The target is an HTH marR-type domain-containing protein from Cohnella.

Target sequence: MKADLIDTISHYFLTDVRLLRKKLFTSFPTDKIPHHLTRSNLEVLFVLFELRRTSVTDLCNRLCISRPNMTPLINKLVQHDWVERQTSSEDRRVIQIAITTKGDQFCKEIHELLLSQIKLRLESLETEDLIELKRCMDSLKSIAKKISW

Starting minibinder: MSEEERERRRRELERELSRLQTIGRQALRELAEKAGLDDDEYLLDLFFFYWGVRQALEESGSPDPAIRFVRAAIAAIRAEAEALGLELEALKKV

Computed backbone of the complex, before any changes:
């Protein structure tokens, strides 16, 4: 009984849950990315969206990118005004990289576009199904807190 | 709990969060490369990874909810890799 349930639930996570996510939204809105910015520029931007500000060394370590390869990525983001360079008051030799209001706003706009994709897909459901879906998600959130890692 | 103990605990949690984030990012990149995911799908997963951490930190001001989020994300990456018959080197660190 318990072993059968574990097997069934494991299968749901490997297939059905993943499929549902892909049905809710399909892709990153790459049409919103400026032409001169690349995937690697966005990787840097997203780290800074999370951290707000960090050193060039920390960026290199977190992304596993050498400093010579990181510098052009930062330069492009600075040129586009999504990040800026700052000197540390604690050590003037340490360059801090910070997300700007414009860069932060871009990430928030991406979030709103992704949310809109999800809302559009959910519009096809009846209210009764939406209520049930919310109940299932609340239960999953509660149960997930019990999973040890 | 003394102030020194509180500071030490906070630093421990921040170090654990940073460690798990690094593992999660590396695993996600590795999954994308080995599974042949296009940039759109990779960028989508990456964006939600960073958005989730930031939101967890803003909501509580503590690393604990962000650590739980990152651990859940790592588990999802592991499950996807297993479904595809892939081994991710980054996940051997967990």
């Amino acid at each position: 009984m318990k072993a059968d349930l574990i097997d069934t639930i494991s299968h749901y996570f490997l297939t059905d849950v993943r499929l549902l996510r892909k049905k809710l939204f399909t892709s990153f809105p790459t049409d919103k990315i400026p032409h001169h910015l690349t995937r690697s520029n966005l990787e840097v931007l997203f780290v800074l969206f999370e951290l707000r500000r960090t050193s060039v060394t920390d960026l290199c370590n977190r992304l596993c990118i050498s400093r010579p390869n990181m510098t052009p990525l930062i330069n492009k983001l600075v040129q586009h005004d999504w990040v800026e360079r700052q000197t540390s008051s604690e050590d003037r030799r340490v360059i801090q990289i910070a997300i700007t209001t414009k860069g932060d706003q871009f990430c928030k706009e991406i979030h709103e576009l992704l949310l809109s994709q999800i809302k559009l897909r959910l519009e096809s459901l009846e209210t009764e199904d939406l209520i049930e879906l919310k109940r299932c998600m609340d239960s999953l959130k509660s149960i997930a807190k019990k999973i040890s890692w | 709990m003394s102030e020194e103990e509180r500071e030490r605990r906070r630093r421990e949690l921040e170090r654990e969060l940073s460690r798990l984030q690094t593992i999660g990012r590396q695993a996600l990149r590795e999954l994308a490369e080995k599974a042949g995911l296009d940039d759109d799908e990779y960028l989508l997963d990456l964006f939600f990874f960073y958005w989730g951490v930031r939101q967890a930190l803003e909501e509580s001001g503590s690393p604990d909810p962000a650590i739980r989020f990152v651990r859940a994300a790592i588990a999802a990456i592991r499950a996807e890799a297993e479904a595809l018959g892939l081994e991710l080197e980054a996940l051997k660190k967990v």

All the structures and outcomes described here come from computation, and none has been measured in an experiment.

The first variant, E41I/L46K, scores below the starting design, which remains the reference. In the binder's second helix, Glu41 forms a salt bridge with target Lys22, and Leu46 rests against target Glu43 and Phe46. Isoleucine cannot keep that bridge, and lysine brings a charge close to an aromatic ring. Either could hurt, but the model cannot place the variant reliably, so its contacts are unknown.

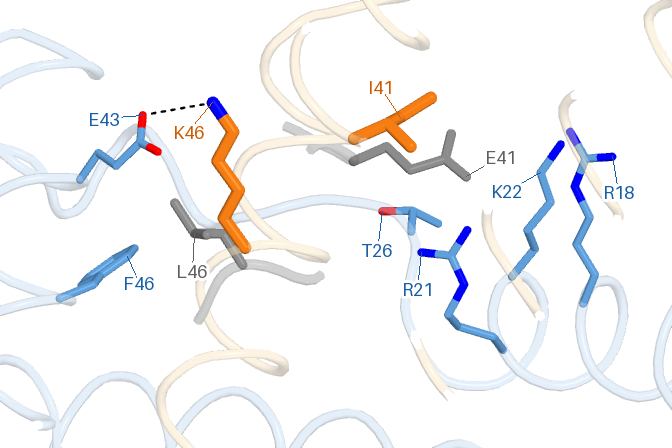
E41I/L46K near target Arg18, Arg21, Lys22, Glu43 and Phe46, with old side chains in gray, new ones in orange and target residues in blue. These views use one predicted model apiece and draw its polar contacts as dashes; the discussion ignores those that don't recur across predictions.

D39H/F47L also ranks worse than the reference. Binder Asp39 pairs with target Arg39, while binder Phe47 sits among the target's Phe28, Phe46, Cys107, Ile110, His111 and Leu114. The variant gives up both a negative charge and a ring in a largely nonpolar pocket, and no dependable complex emerges to show which matters more.

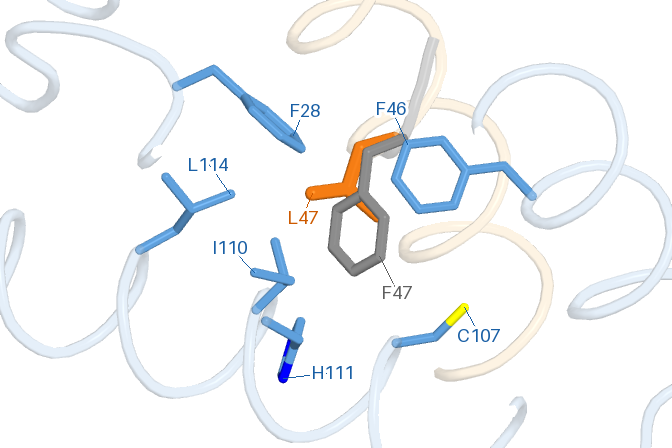
F47L amid target Phe28, Phe46, Cys107, Ile110, His111 and Leu114.

F47Y, on its own, is computed to be unfavorable. Tyrosine keeps the binder's ring and adds only a hydroxyl, yet the docking becomes uncertain. The pocket around target Phe46, Ile110 and Leu114 may offer that polar group neither room nor a hydrogen-bonding partner.

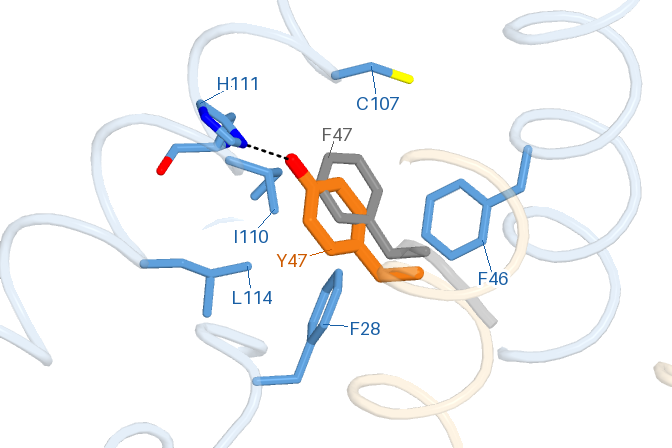
F47Y with target Phe28, Phe46, Cys107, Ile110, His111 and Leu114 around it.

Y42K/R71W scores above the starting design and becomes the reference. Binder Tyr42 lay against target Arg39 and Glu43, hydrogen bonding to the latter, and Lys42 now makes a salt bridge with that glutamate. In the third helix, Trp71 takes over from arginine against target Trp149, offering one aromatic surface to another. Elsewhere, binder Glu80 gains a salt bridge with target Arg21, and binder Arg29 loses its hydrogen bond to the backbone of target Leu63. This comparison alone cannot divide the credit.

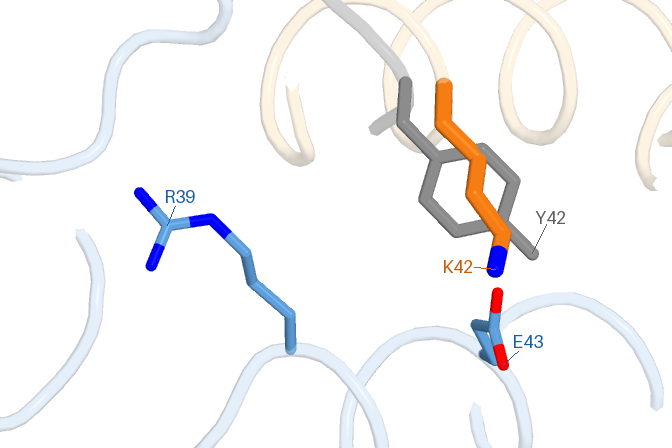
Y42K beside target Arg39 and Glu43.

Reverting one of that pair with W71R is strongly disfavored by the calculation. With binder Trp71 no longer there to meet target Trp149, the binding mode is unresolved even though Lys42 remains. The tryptophan evidently matters in this design, and the lysine does not appear to deliver the gain by itself.

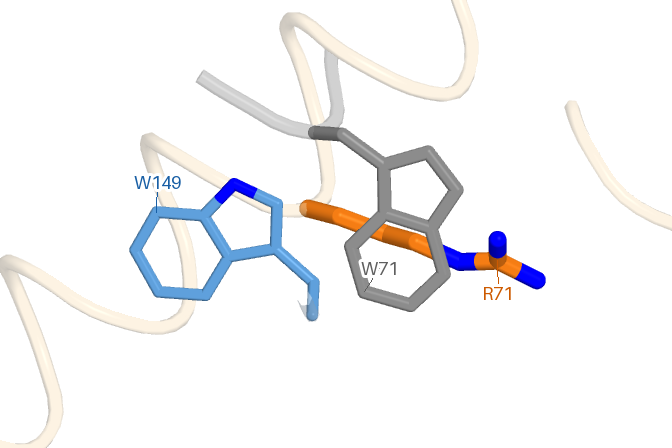
W71R next to target Trp149.

Y50A ranks far better, and it is carried forward as the new reference. Tyr50, in the binder's second helix, touched target Phe46, Val47 and Glu50, whereas alanine reaches only Phe46. Binder Arg25 rearranges, giving up its contact with target Leu63 and its hydrogen bond to the backbone of target Arg62. It now lies against the target's Val47 and forms a salt bridge with Glu50, though it is also near the positive charge of Arg62. The tyrosine may have been crowding this patch, so that a smaller side chain lets the first helix make better use of it.

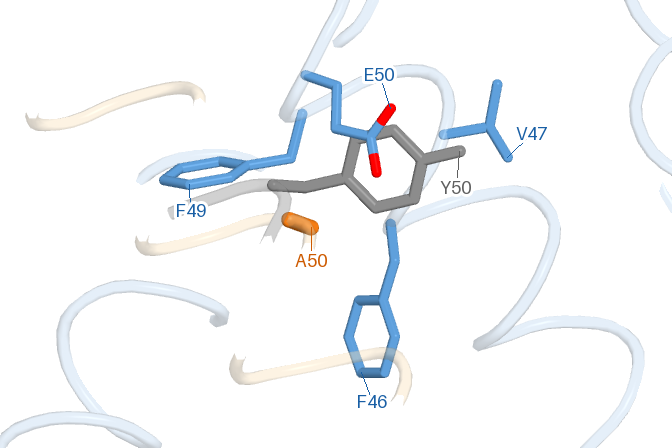
Y50A facing target Phe46, Val47, Phe49 and Glu50.

W71R, tried again in this background, scores about level with the reference, so Trp71 stays. Neither side chain at binder position 71 now keeps a consistent contact with the target. A replacement that was costly before Y50A has become neutral, which suggests that the interface no longer depends on this spot.

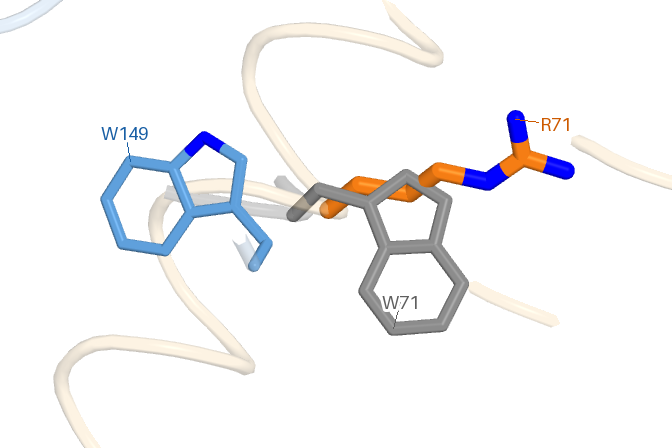
W71R and target Trp149 in the Ala50 background.

A76N is far inferior by the score. Ala76, in the binder's third helix, makes no lasting contact with the target, and the variant cannot be docked with confidence, so contacts do not explain the result. Asparagine is larger, more polar and less suited to a helix than alanine, and it may disturb the binder's own fold.

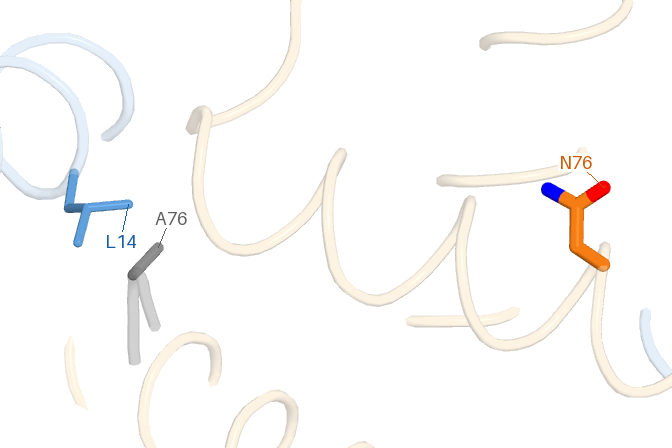
A76N near target Leu14, with the variant laid onto the reference's pose.

F47I scores far below the reference. The binder's isoleucine still touches target Phe28 and Phe46 but misses Cys107, Ile110, His111 and Leu114, and binder Leu43 loses touch with target Phe46. Being hydrophobic is apparently not enough here. Together with F47Y, this points to a pocket that needs the reach of a flat ring with no polar tip.

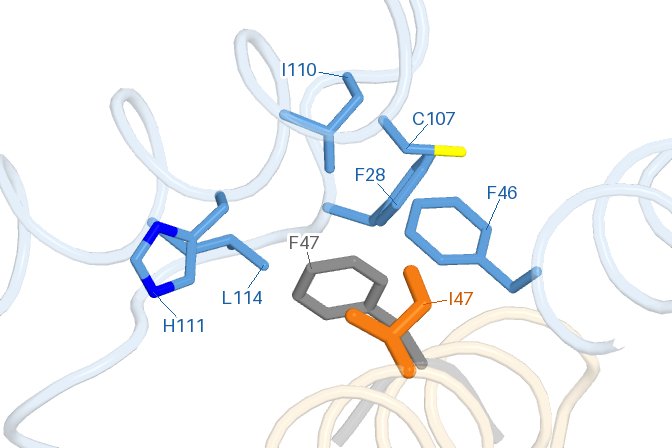
F47I among target Phe28, Phe46, Cys107, Ile110, His111 and Leu114.

D40N leaves the ranking essentially unchanged and is not kept. Binder Asp40 has a salt bridge with target Arg39 in the reference, while the neutral asparagine lies against Ser27 in a target loop. Binder Phe47 also slips away from target Phe28. Neither lost contact seems essential to the prediction.

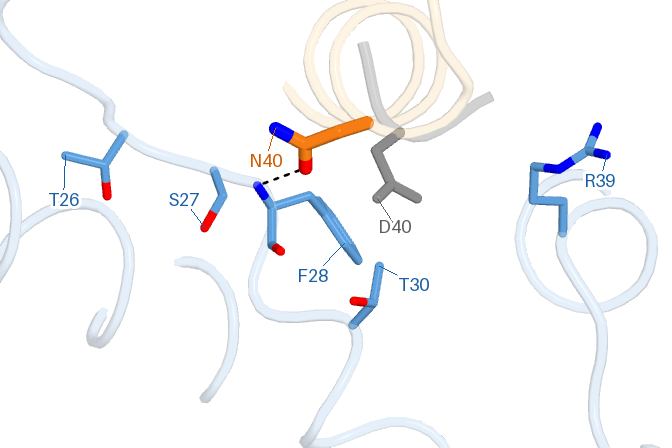
D40N near target Thr26, Ser27, Phe28, Thr30 and Arg39.

The calculation strongly disfavors K42Y/A50K. The first replacement removes the binder's salt bridge to target Glu43, and the second puts a long, charged side chain where alanine meets target Phe46. The complex is too uncertain to inspect. Since Tyr42 was compatible with docking in the starting design, Lys50 is a plausible suspect, but it is not tested alone.

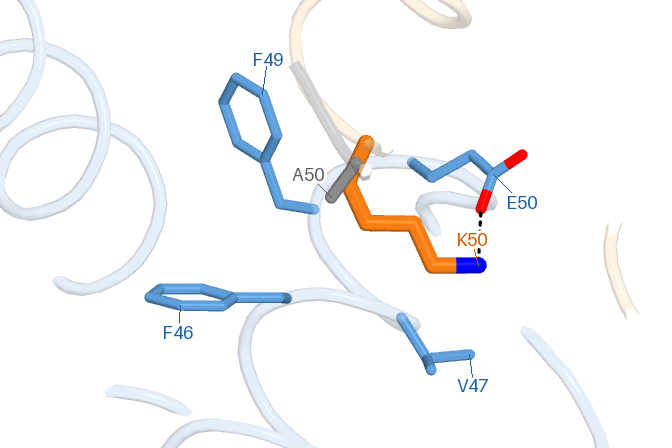
A50K beside target Phe46, Val47, Phe49 and Glu50.

K42Y/L43E likewise ranks far worse. In the reference, binder Leu43 nestles among target Phe28, Arg39, Leu42 and Phe46. Glutamate would bring a charge into these mostly nonpolar surroundings just as binder Lys42's salt bridge disappears. Burying a charge is usually costly, though with two replacements and no trustworthy structure the cause stays open.

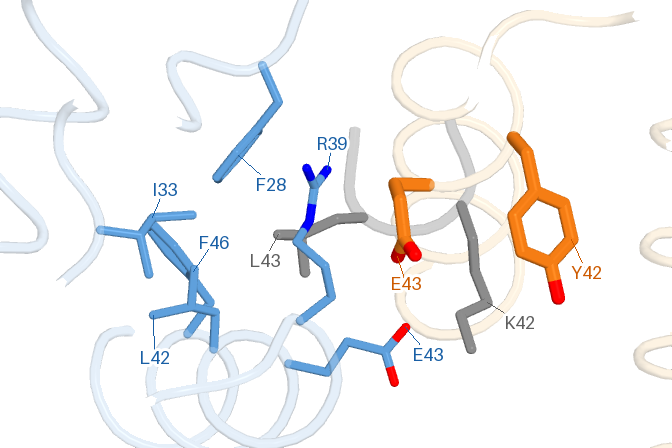
K42Y/L43E with target Phe28, Arg39, Leu42, Glu43 and Phe46.

S18R comes out about even with the reference, which is retained. Ser18, in the binder's first helix, hydrogen bonds to target Arg62, and the replacement leaves two positive charges near each other instead. Binder Phe47 again loses target Phe28. One might expect a penalty, but a flexible arginine can perhaps ease the repulsion by turning toward solvent.

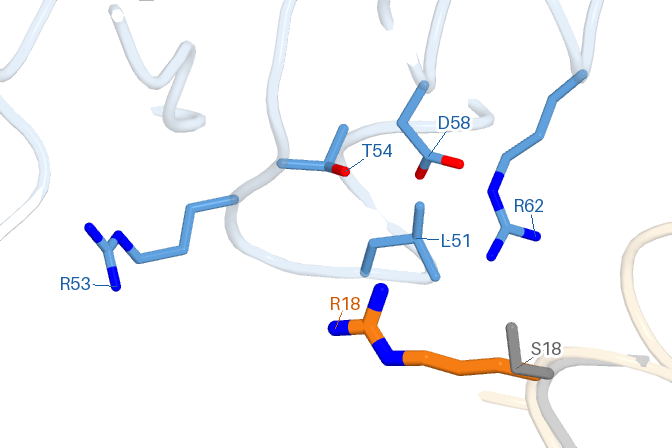
S18R near target Leu51, Arg53, Thr54, Asp58 and Arg62.

L44Y/A75P is computed to be highly unfavorable. Binder Leu44 touches target Phe25, Phe28 and Leu114, and tyrosine keeps Phe25 and Leu114 but not Phe28. That target ring also loses binder Phe47 and meets binder Asp40 instead. Pro75 reaches target Trp149, where alanine had no persistent contact, but a proline inside the third helix is likely to strain it. The loss could come from that strain, from the bulkier residue at binder position 44, or from both.

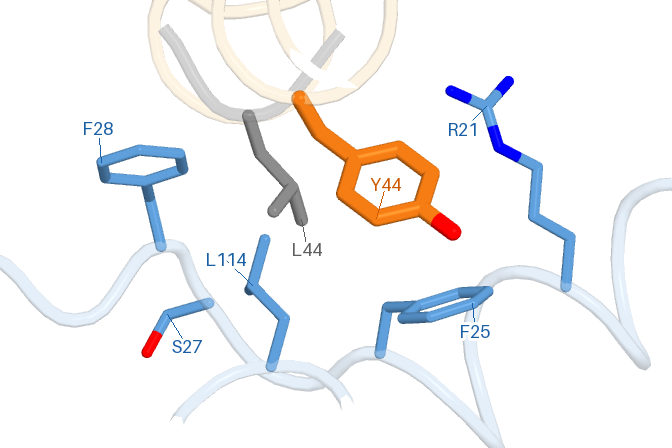
L44Y beside target Arg21, Phe25, Ser27, Phe28 and Leu114.

F48N/R54Q falls far below the reference. Binder Phe48 covers target Phe25 and Leu114, a greasy surface poorly matched to asparagine. Binder Arg54 lies along target Phe49, hydrogen bonds to its backbone and forms a salt bridge with target Asp104, despite the nearby positive charges of the target's Arg52 and Lys108. Glutamine would relieve that repulsion but forfeit the bridge. The model finds no convincing arrangement, and the two effects cannot be separated.

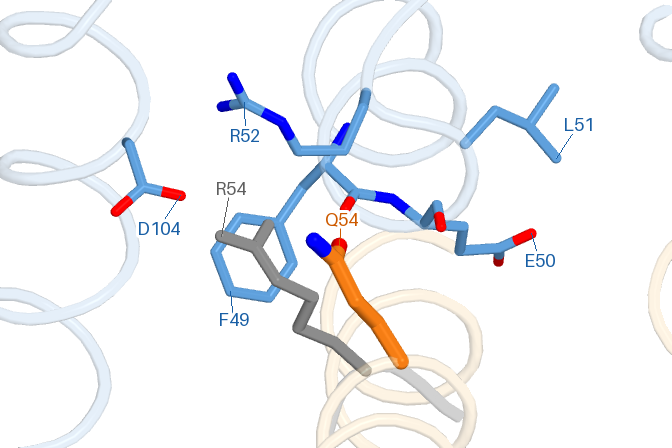
R54Q near target Phe49, Glu50, Leu51, Arg52 and Asp104, with the variant laid onto the reference's pose.

Q26K/L44H also proves far inferior by the score, and its position on the target is unclear. Binder Gln26 only grazes target Asn61 and Cys64, whereas binder Leu44 is tucked against target Phe25, Phe28 and Leu114. A polar histidine in that hydrophobic cluster seems the likelier problem, although the lysine may contribute.

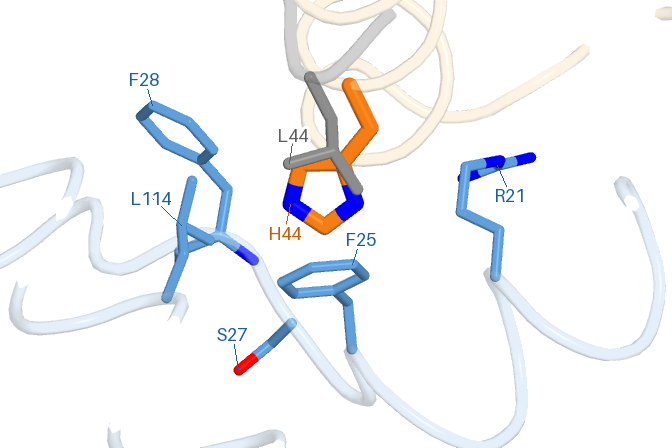
L44H with target Arg21, Phe25, Ser27, Phe28 and Leu114.

F49H/A50L ranks much worse than the reference. The binder's Phe49 leans on the target's Glu50, and the binder's Ala50 on the target's Phe46. Histidine makes the first site more polar, while leucine restores bulk at the second. Renewed crowding would fit the benefit of Y50A, but this is an inference from a double replacement with no reliable modelled complex.

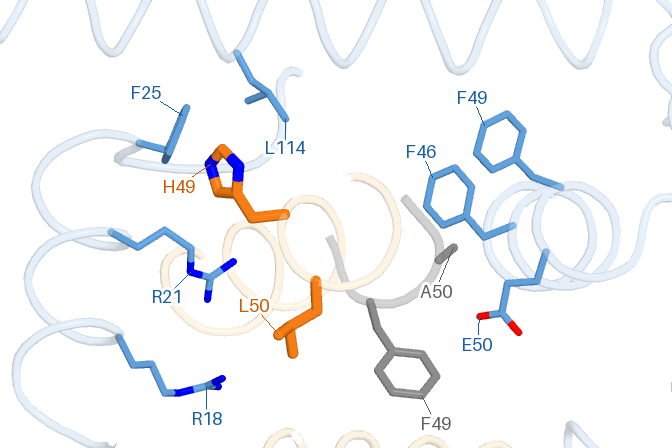
F49H/A50L near target Arg21, Phe25, Phe46, Phe49 and Glu50, with the variant laid onto the reference's pose.

R25Y is favored by the calculation and becomes the reference. Binder Arg25 paired with target Glu50 but sat close to the like charge of target Arg62. Tyrosine keeps the contact with target Val47, hydrogen bonds to Glu50 and lays its neutral ring against both Glu50 and Arg62. Nearby, binder Thr22 comes into contact with target Arg62, and binder Gln26 gains hydrogen bonds to the side chain and backbone of target Asn61, while binder Phe47 loses target Phe28. Less repulsion and a closer fit of the first helix plausibly outweigh the lost salt bridge.

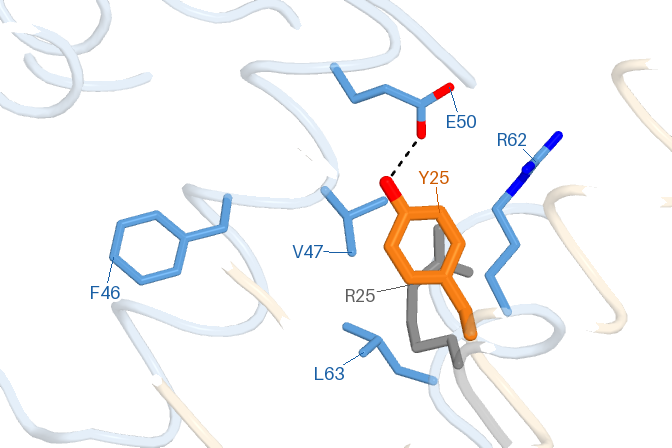
R25Y among target Phe46, Val47, Glu50, Arg62 and Leu63.

The best design overall carries R25Y/Y42K/Y50A/R71W. It scores far above the starting design, and its interface is predicted with confidence.

Final sequence: MSEEERERRRRELERELSRLQTIGYQALRELAEKAGLDDDEKLLDLFFFAWGVRQALEESGSPDPAIRFVWAAIAAIRAEAEALGLELEALKKV

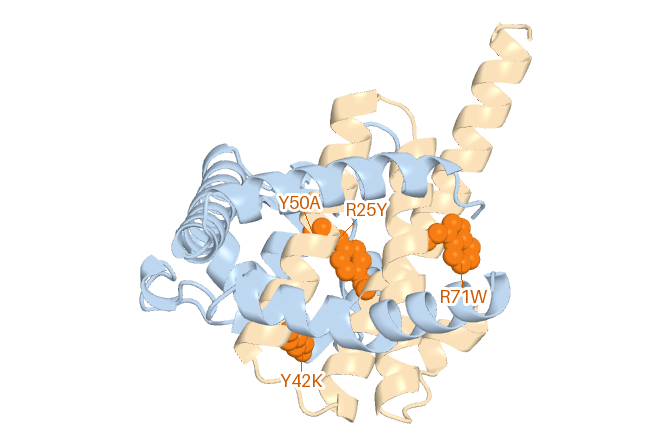
The final complex, with the target in pale blue, the binder in pale orange and the side chains that differ from the start as orange spheres.

Against this target, the predictions favor a hydrophobic face on the binder's second helix. Its best-supported residue is Phe47, which reaches target Phe46, Cys107, Ile110, His111 and Leu114, and for which neither tyrosine nor isoleucine substitutes well. Binder Leu43, Leu44 and Phe48 extend that face toward the target's Phe25, Phe28 and Leu42. Keeping them nonpolar looks sensible, though each was changed only as part of a pair. Binder Trp51, never varied, adds contacts with target Phe49, Lys108 and His111.

Next to this core, the calculation prefers a small alanine at binder position 50 and, with that in place, a tyrosine at position 25 to span target Val47, Glu50 and Arg62. Complementary charges line the border in the final model: binder Arg29 and Lys42 meet target Glu43, binder Arg54 meets target Asp104, and binder Glu41, Asp45 and Glu80 face the target's basic patch of Arg18, Arg21 and Lys22. Binder positions 18 and 40 tolerate the replacements tried, as does position 71 once Ala50 is present.

The predictions argue against adding polarity to the hydrophobic face, shortening the side chain at binder position 47 or putting bulk back at position 50. They also call for caution with residues that suit helices poorly, such as asparagine or proline in the third helix, even where the original side chain hardly meets the target.